# Substitutions in a nanobody designed against Jannaschia aquimarina CqsS

Target, the CqsS protein (possibly a single domain): MNYPSETNAAGKEPLQTDQKVQVVVAEDDASSRFILCRMLGRLGCEVVRALDGEHSVRMARMFDAPIVFMDLNMPGTDGYEAVRIIRSEPALAKLRVVAVTGDVSEKAVRSCAEAGFDALLPKPVRIEDLEAELALARH

Starting nanobody (VHH): QVQLVESGGGLVQSGDSLRLSCTASGRTDGIYLMGWYRQAPGKRRELVADINKGLTPHYADSVKGRFTISRDNTKDTVYLQMNSLKPEDTAVYYCNAWDSESYIPYWGKGTQVTVSS

Modelled complex:
């Protein structure tokens, strides 16, 4: 289902087709994923869903996505393992990978820094934080 | 909007000491954790040491007893005193800082430390 974008002014010029930025959301919890996808849709993104870390790597590669929002605890391949895989691939070296987590302790930030995350977003995620991260990825 | 500038790297012999420093500039008010990571060719980046605003240090096991981290909050500068250096300590050392409001890690460009046997 496409989220409606802001409607162009009718009746003056042909509607301009916007190219939406494709972003990966790796979140196995359906409620959290829905909220993230809804916020990103409001920011004009097309969301590619991933249910685990391995899936997120495949999706980022397939869609040439500029950014992945990755939950740190997923079944199967977790977020730390997934970002390590991403950083081992030269083709994905510029991919921005943002951790989404409820744990922002010093230990958690050390783990994120070692694994290679570009940033950490504490839960609950705010739309302004997503907007800031998209701006950094779009350069 | 934080810039980190490292200094103090170099080539030394096994058993020697080096002192690294890193100064943060820009919007530094929110920086709560500063420290050092290192990466050798073909290896993963790993924590060396960090220190919070309350001056509580944390060390990787491989450097405990040999390295000492300290921080001057008035200069937004972190120091790493590296004693009893070993060839295994050879790596690029990166300054790192974390901002408590944005949770964006800032990284320096790195400084090479090479320890010959």
């Amino acid at each position: 289902m496409n989220y409606p974008s802001e409607t162009n002014a009718a009746g003056k010029e042909p509607l301009q087709t916007d190219q939406k930025v494709q972003v990966v959301v790796a979140e196995d919890d359906a409620s959290s994923r829905f909220i993230l996808c809804r916020m990103l849709g409001r920011l004009g993104c097309e969301v590619v869903r991933a249910l685990d870390g391995e899936h997120s790597v495949r999706m980022a590669r397939m869609f040439d996505a500029p950014i992945v929002f990755m939950d740190l605890n997923m079944p199967g391949t977790d977020g730390y393992e997934a970002v390590r895989i991403i950083r081992s691939e030269p083709a994905l070296a510029k991919l921005r990978v943002v951790a989404v987590t409820g744990d922002v302790s010093e230990k958690a930030v050390r783990s994120c820094a070692e694994a290679g995350f570009d940033a950490l977003l504490p839960k609950p995620v705010r739309i302004e934080d997503l907007e800031a991260e998209l701006a950094l990825a779009r350069h | 909007q934080v810039q980190l500038v490292e200094s103090g790297g170099g080539l030394v012999q096994s058993g020697d000491s080096l002192r690294l420093s890193c100064t943060a500039s820009g919007r530094t008010d929110g920086i709560y954790l500063m420290g050092w990571y290192r990466q050798a060719p073909g290896k993963r980046r790993e924590l060396v040491a960090d220190i919070n605003k309350g001056l509580t240090p944390h060390y990787a096991d491989s450097v405990k007893g040999r390295f000492t981290i300290s921080r001057d909050n008035t200069k937004d500068t972190v120091y790493l005193q590296m004693n009893s250096l070993k060839p295994e300590d050879t790596a690029v050392y990166y300054c790192n800082a974390w901002d408590s409001e944005s949770y964006i890690p800032y990284w320096g460009k790195g400084t090479q430390v090479t320890v010959s046997s």

The site spans target helices carrying E106, V109, R110, A113 and E114, and an adjacent loop and strand running from D118 to P122. The binder's CDR1 and CDR2 meet target E106 and R110, its framework covers target A113 and E114, and its CDR3 lies along the strand. Numbering is sequential along each chain and follows no antibody scheme. All structures and outcomes described here are computational predictions, assessed at the interface, and none is measured.

## Round 1: L33G and I104F

Together, L33G in CDR1 and I104F in CDR3 are predicted to be strongly deleterious. In the starting design, L33 rests against target E106, while I104 only grazes target D118, A119, E133 and L136. The variant cannot be placed reliably on the target, so its contacts are unknown. Glycine may loosen CDR1, or phenylalanine may fit poorly, but the two effects cannot be separated. The starting design remains the running best.

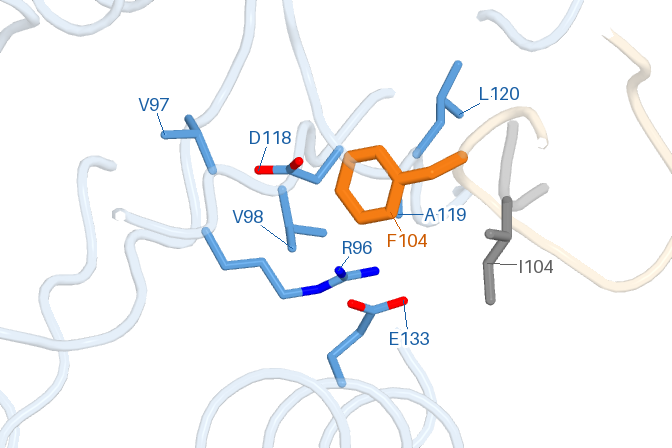
I104F overlaid on the earlier pose near target D118, A119 and E133, with the old side chain gray, the new one orange and target residues blue. Each close-up shows one of several predicted models, with close polar atoms joined by dashes; only those that persist from model to model count as bonds in the text.

## Round 2: D50F

With D50F in CDR2, the nanobody is predicted to bind much more weakly. D50 lies against target R110 and forms a salt bridge with it, whereas the variant has no dependable binding mode. Replacing the arginine's charge partner with a bulky, uncharged ring is a plausible cause. D50 is retained.

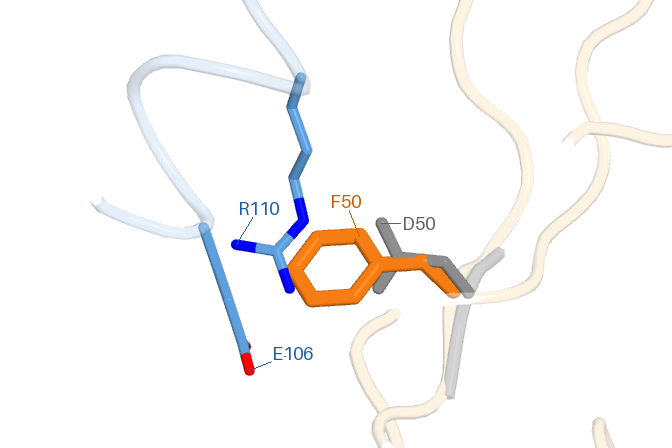
D50F overlaid on the earlier pose, with target E106 and R110.

## Round 3: N52K

The CDR2 substitution N52K is predicted to be strongly deleterious. N52 hydrogen-bonds to target E106, and with lysine the placement of the binder becomes uncertain. Although lysine complements glutamate in charge, the position may need the shorter reach of an amide. The running best is unchanged.

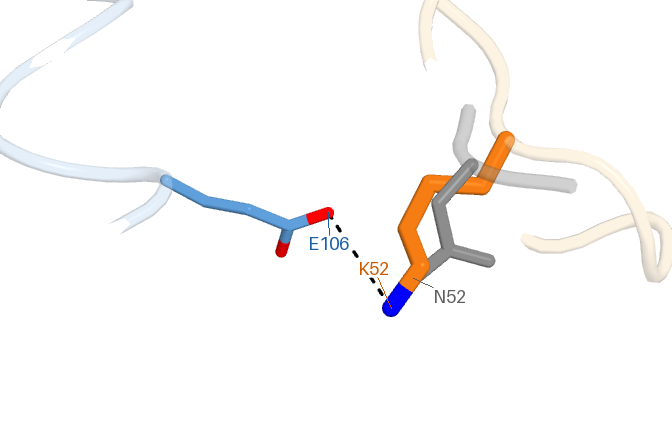
N52K beside target E106.

## Round 4: Y103F

Y103F in CDR3 is predicted to be beneficial. Y103 contacts target V104, L120 and P122, and its backbone hydrogen-bonds to that of L120. Phenylalanine preserves these interactions and also reaches target V109. Removing the hydroxyl may let the ring settle better on this nonpolar patch in the present pose. The variant becomes the running best.

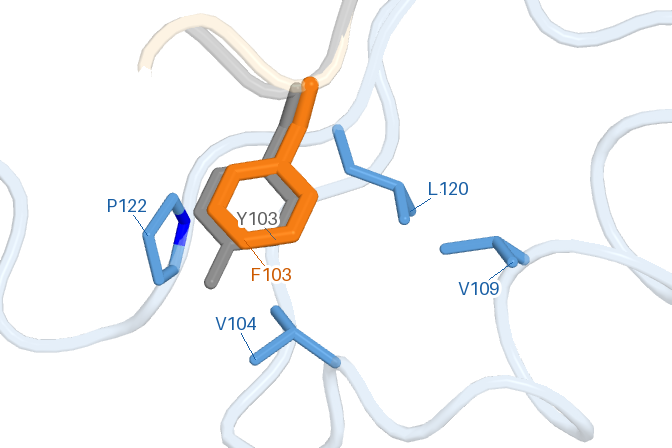
Y103F among target V104, V109, L120 and P122.

## Round 5: I104R

In CDR3, I104R is predicted to be neutral. Where isoleucine makes only glancing contacts, arginine forms a salt bridge with target E133 and leans on target L136. It also approaches target R96, and repulsion between the positive charges may offset the gain. The substitution is not adopted in this round.

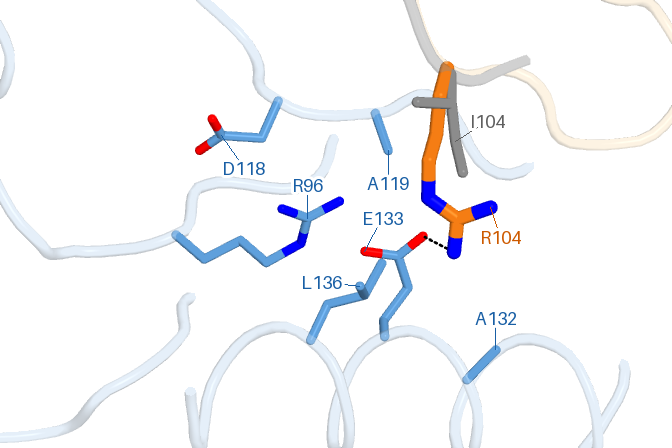
I104R near target R96, E133 and L136.

## Round 6: L33N and P105F

The variant combining L33N in CDR1 with P105F in CDR3 is predicted to bind more tightly. In the running best, P105 contacts target D118. F105 spreads across target V109, C112, A113, F117, D118, A119 and L120, and gains a backbone hydrogen bond with D118. Phenylalanine offers both a large nonpolar surface and the backbone NH that proline lacks. N33, by contrast, only brushes target E106 and V109, giving up the leucine's packing against E106.

Nearby contacts rearrange. Binder Y32 gains a hydrogen bond to target E106, and F103 exchanges target V104 for L121 and D129. Binder R45 loses its hydrogen bond to the backbone of target A113, and binder W98 loses contact with the same residue. The contacts suggest F105 as the main contributor, but neither substitution is tested alone. Both are carried forward.

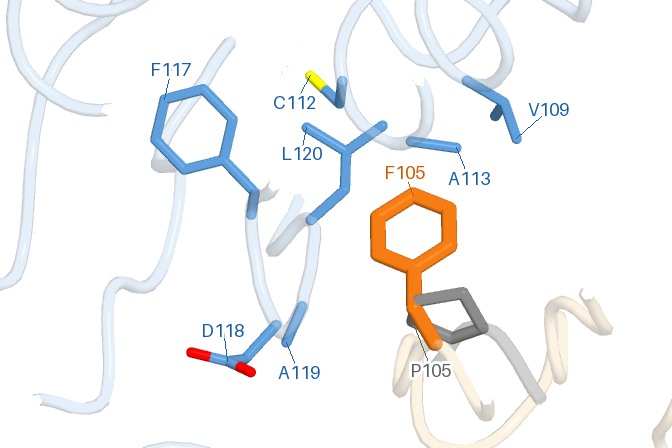
P105F against target V109, C112, A113 and F117 to L120.

## Round 7: I104R

Introduced into the design carrying N33 and F105, I104R is predicted to be beneficial. Isoleucine here rests on target L136. Arginine keeps that contact and adds the salt bridge to target E133, still close to target R96. These are the same arginine contacts as in round 5, so they do not explain the different outcome. One possibility is that neighboring F105 steadies the loop and makes the salt bridge more valuable. R104 joins the running best.

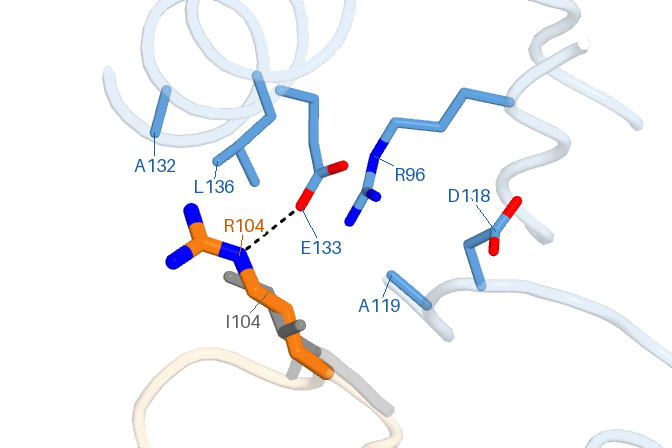
I104R with target R96, E133 and L136.

## Round 8: F103Y

The CDR3 reversion F103Y is predicted to be neutral. Tyrosine retains the backbone hydrogen bond with target L120 and the contacts with target L121 and P122, losing only that with D129. The advantage of phenylalanine in round 4 thus appears to depend on context, perhaps because the ring now has different neighbors. F103 stays.

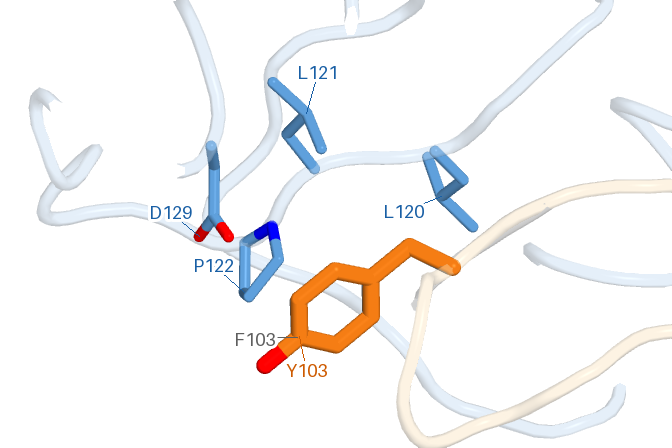
F103Y alongside target L120, L121, P122 and D129.

## Round 9: S102R

With S102R in CDR3, predicted binding is essentially unchanged. Neither serine nor arginine makes a persistent contact with the target, which probably explains the tolerance. Binder W98 gains a contact with target L120, without evident benefit. The running best keeps S102.

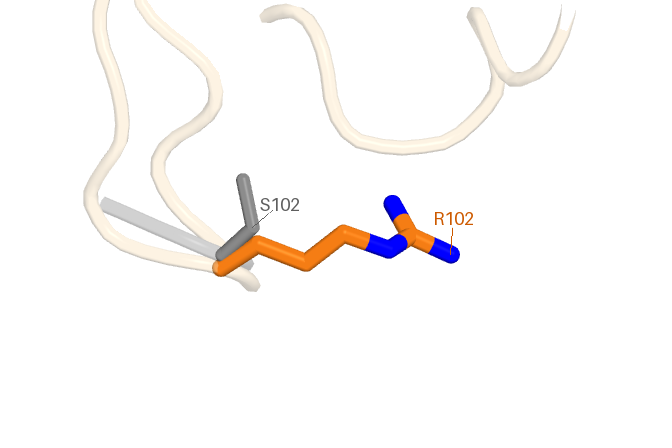
S102R, with no target residue near enough to be drawn.

## Round 10: D50N and F103V

Pairing D50N in CDR2 with F103V in CDR3 is predicted to be strongly deleterious. N50 still touches target R110, but a neutral amide cannot form the salt bridge. V103 keeps the backbone hydrogen bond and lies against target L120 and L121, yet no longer reaches target P122 or D129. Either the lost charge or the smaller side chain could be responsible, or both. Neither substitution is kept.

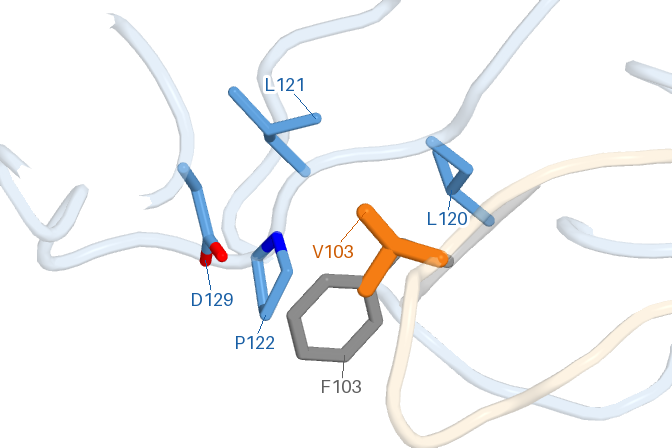
F103V with target L120, L121, P122 and D129.

## Round 11: F103A and R104Y

The CDR3 variant carrying F103A and R104Y is predicted to bind far more weakly. Alanine preserves the backbone hydrogen bond with target L120 and the contact with L121, but loses target P122 and D129. Y104 lies against target E133 and L136 without forming a salt bridge. Backbone pairing seems insufficient to compensate when both side chains change in this way. The running best stands.

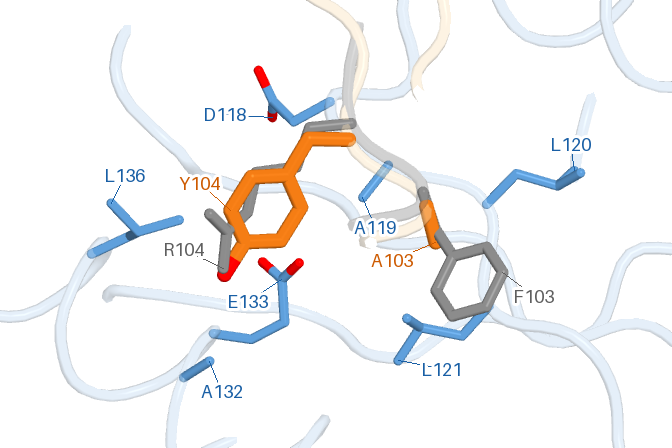
F103A and R104Y near target L120, L121, E133 and L136.

## Round 12: R104K

R104K in CDR3 is predicted to be deleterious. Lysine maintains the salt bridge with target E133 and the contact with target L136, and it avoids the close approach to target R96. The contacts therefore do not account for the result. Arginine's broad guanidinium group may offer better hydrogen-bonding geometry than a single amine. R104 is retained.

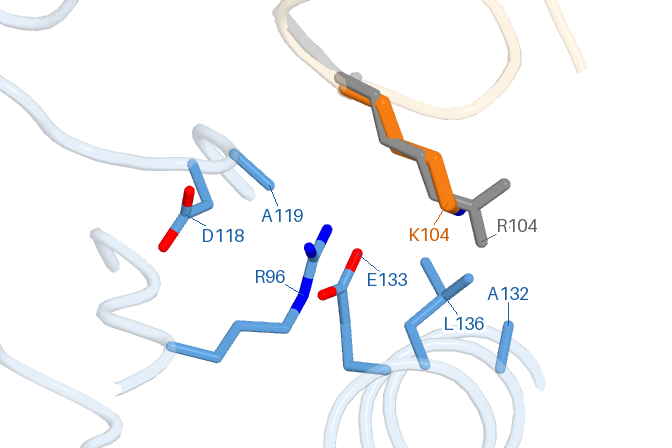
R104K near target R96, E133 and L136.

## Round 13: R104P

With R104P in CDR3, the design is predicted to bind much more weakly. Proline loses the salt bridge to target E133 and the packing on L136, merely skimming target R96, D118, A119 and E133. The binder also shifts, so that target E106 loses its packing with binder Y32 and its hydrogen bond with binder N52. Proline's constrained backbone may distort CDR3 enough to disturb the other loops' contacts. The substitution is discarded.

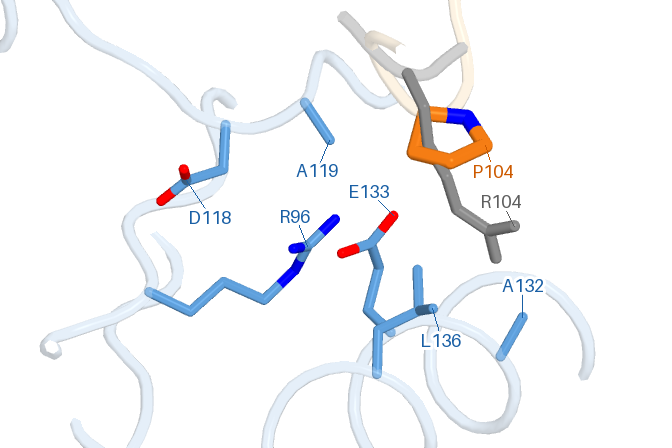
R104P with target R96, D118, A119 and E133.

## Round 14: F103N and R104V

The CDR3 pair F103N and R104V is predicted to be deleterious. N103 touches target L120 and keeps the backbone hydrogen bond, but gives up target L121, P122 and D129. V104 has no salt bridge and only marginal contacts. Both losses plausibly contribute, although the contacts do not show why the penalty is smaller than in round 11. Neither change is carried forward.

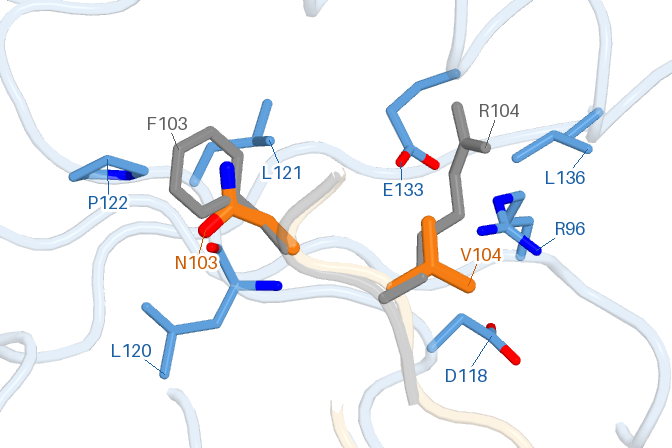
F103N and R104V near target L120, P122, E133 and L136.

## Round 15: H58E

H58E in CDR2 is predicted to be neutral. Like histidine, glutamate rests against target R110, and no salt bridge appears despite their opposite charges. A hydrogen bond to target E106 passes from binder Y32 to binder N33, which may be an even exchange. H58 remains in the running best.

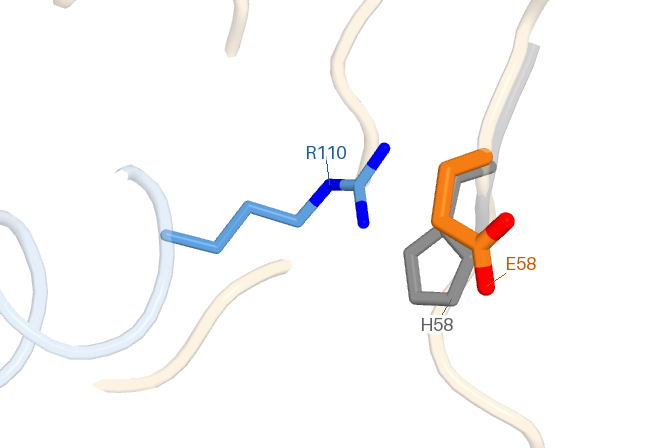
H58E beside target R110.

## Final design and interface preferences

The overall best is the design from round 7, carrying L33N, Y103F, I104R and P105F. It is predicted to bind much more tightly than the starting nanobody, and its interface is modelled with confidence.

Final nanobody: QVQLVESGGGLVQSGDSLRLSCTASGRTDGIYNMGWYRQAPGKRRELVADINKGLTPHYADSVKGRFTISRDNTKDTVYLQMNSLKPEDTAVYYCNAWDSESFRFYWGKGTQVTVSS

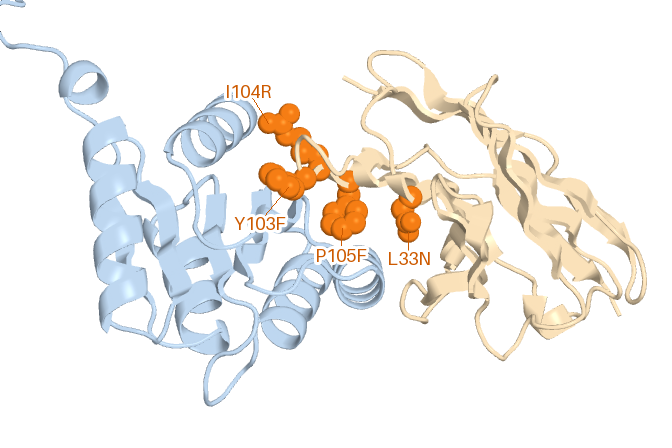
The final complex, with the target pale blue, the binder pale orange and the side chains that differ from the start as orange spheres.

The predictions favor a CDR3 that pairs its backbone with target L120 and D118 and presents large side chains at binder positions 103 to 105. Position 103 suits an aromatic ring against target L121 and P122, with phenylalanine and tyrosine comparable in the final context. Position 104 favors arginine, reaching target E133 and L136, though its advantage appears only once N33 and F105 are present. At position 105, phenylalanine covers the largely nonpolar surface between the target's helix and strand, although its benefit is seen only together with L33N.

Elsewhere, the predictions favor short polar side chains in CDR2: acidic D50 for target R110 and the amide of N52 for target E106. Binder Y32 also engages E106, while framework Y37, L47 and W107 cover the target helix around A113 and E114, but none of these positions is varied. Binder positions 58 and 102 tolerate the charged replacements tried, with no predicted gain.

The changes to avoid are phenylalanine at 50, lysine at 52, and proline or, less severely, lysine at 104. Smaller side chains at 103 and the L33G and I104F combination are also disfavored, although that evidence comes only from paired substitutions.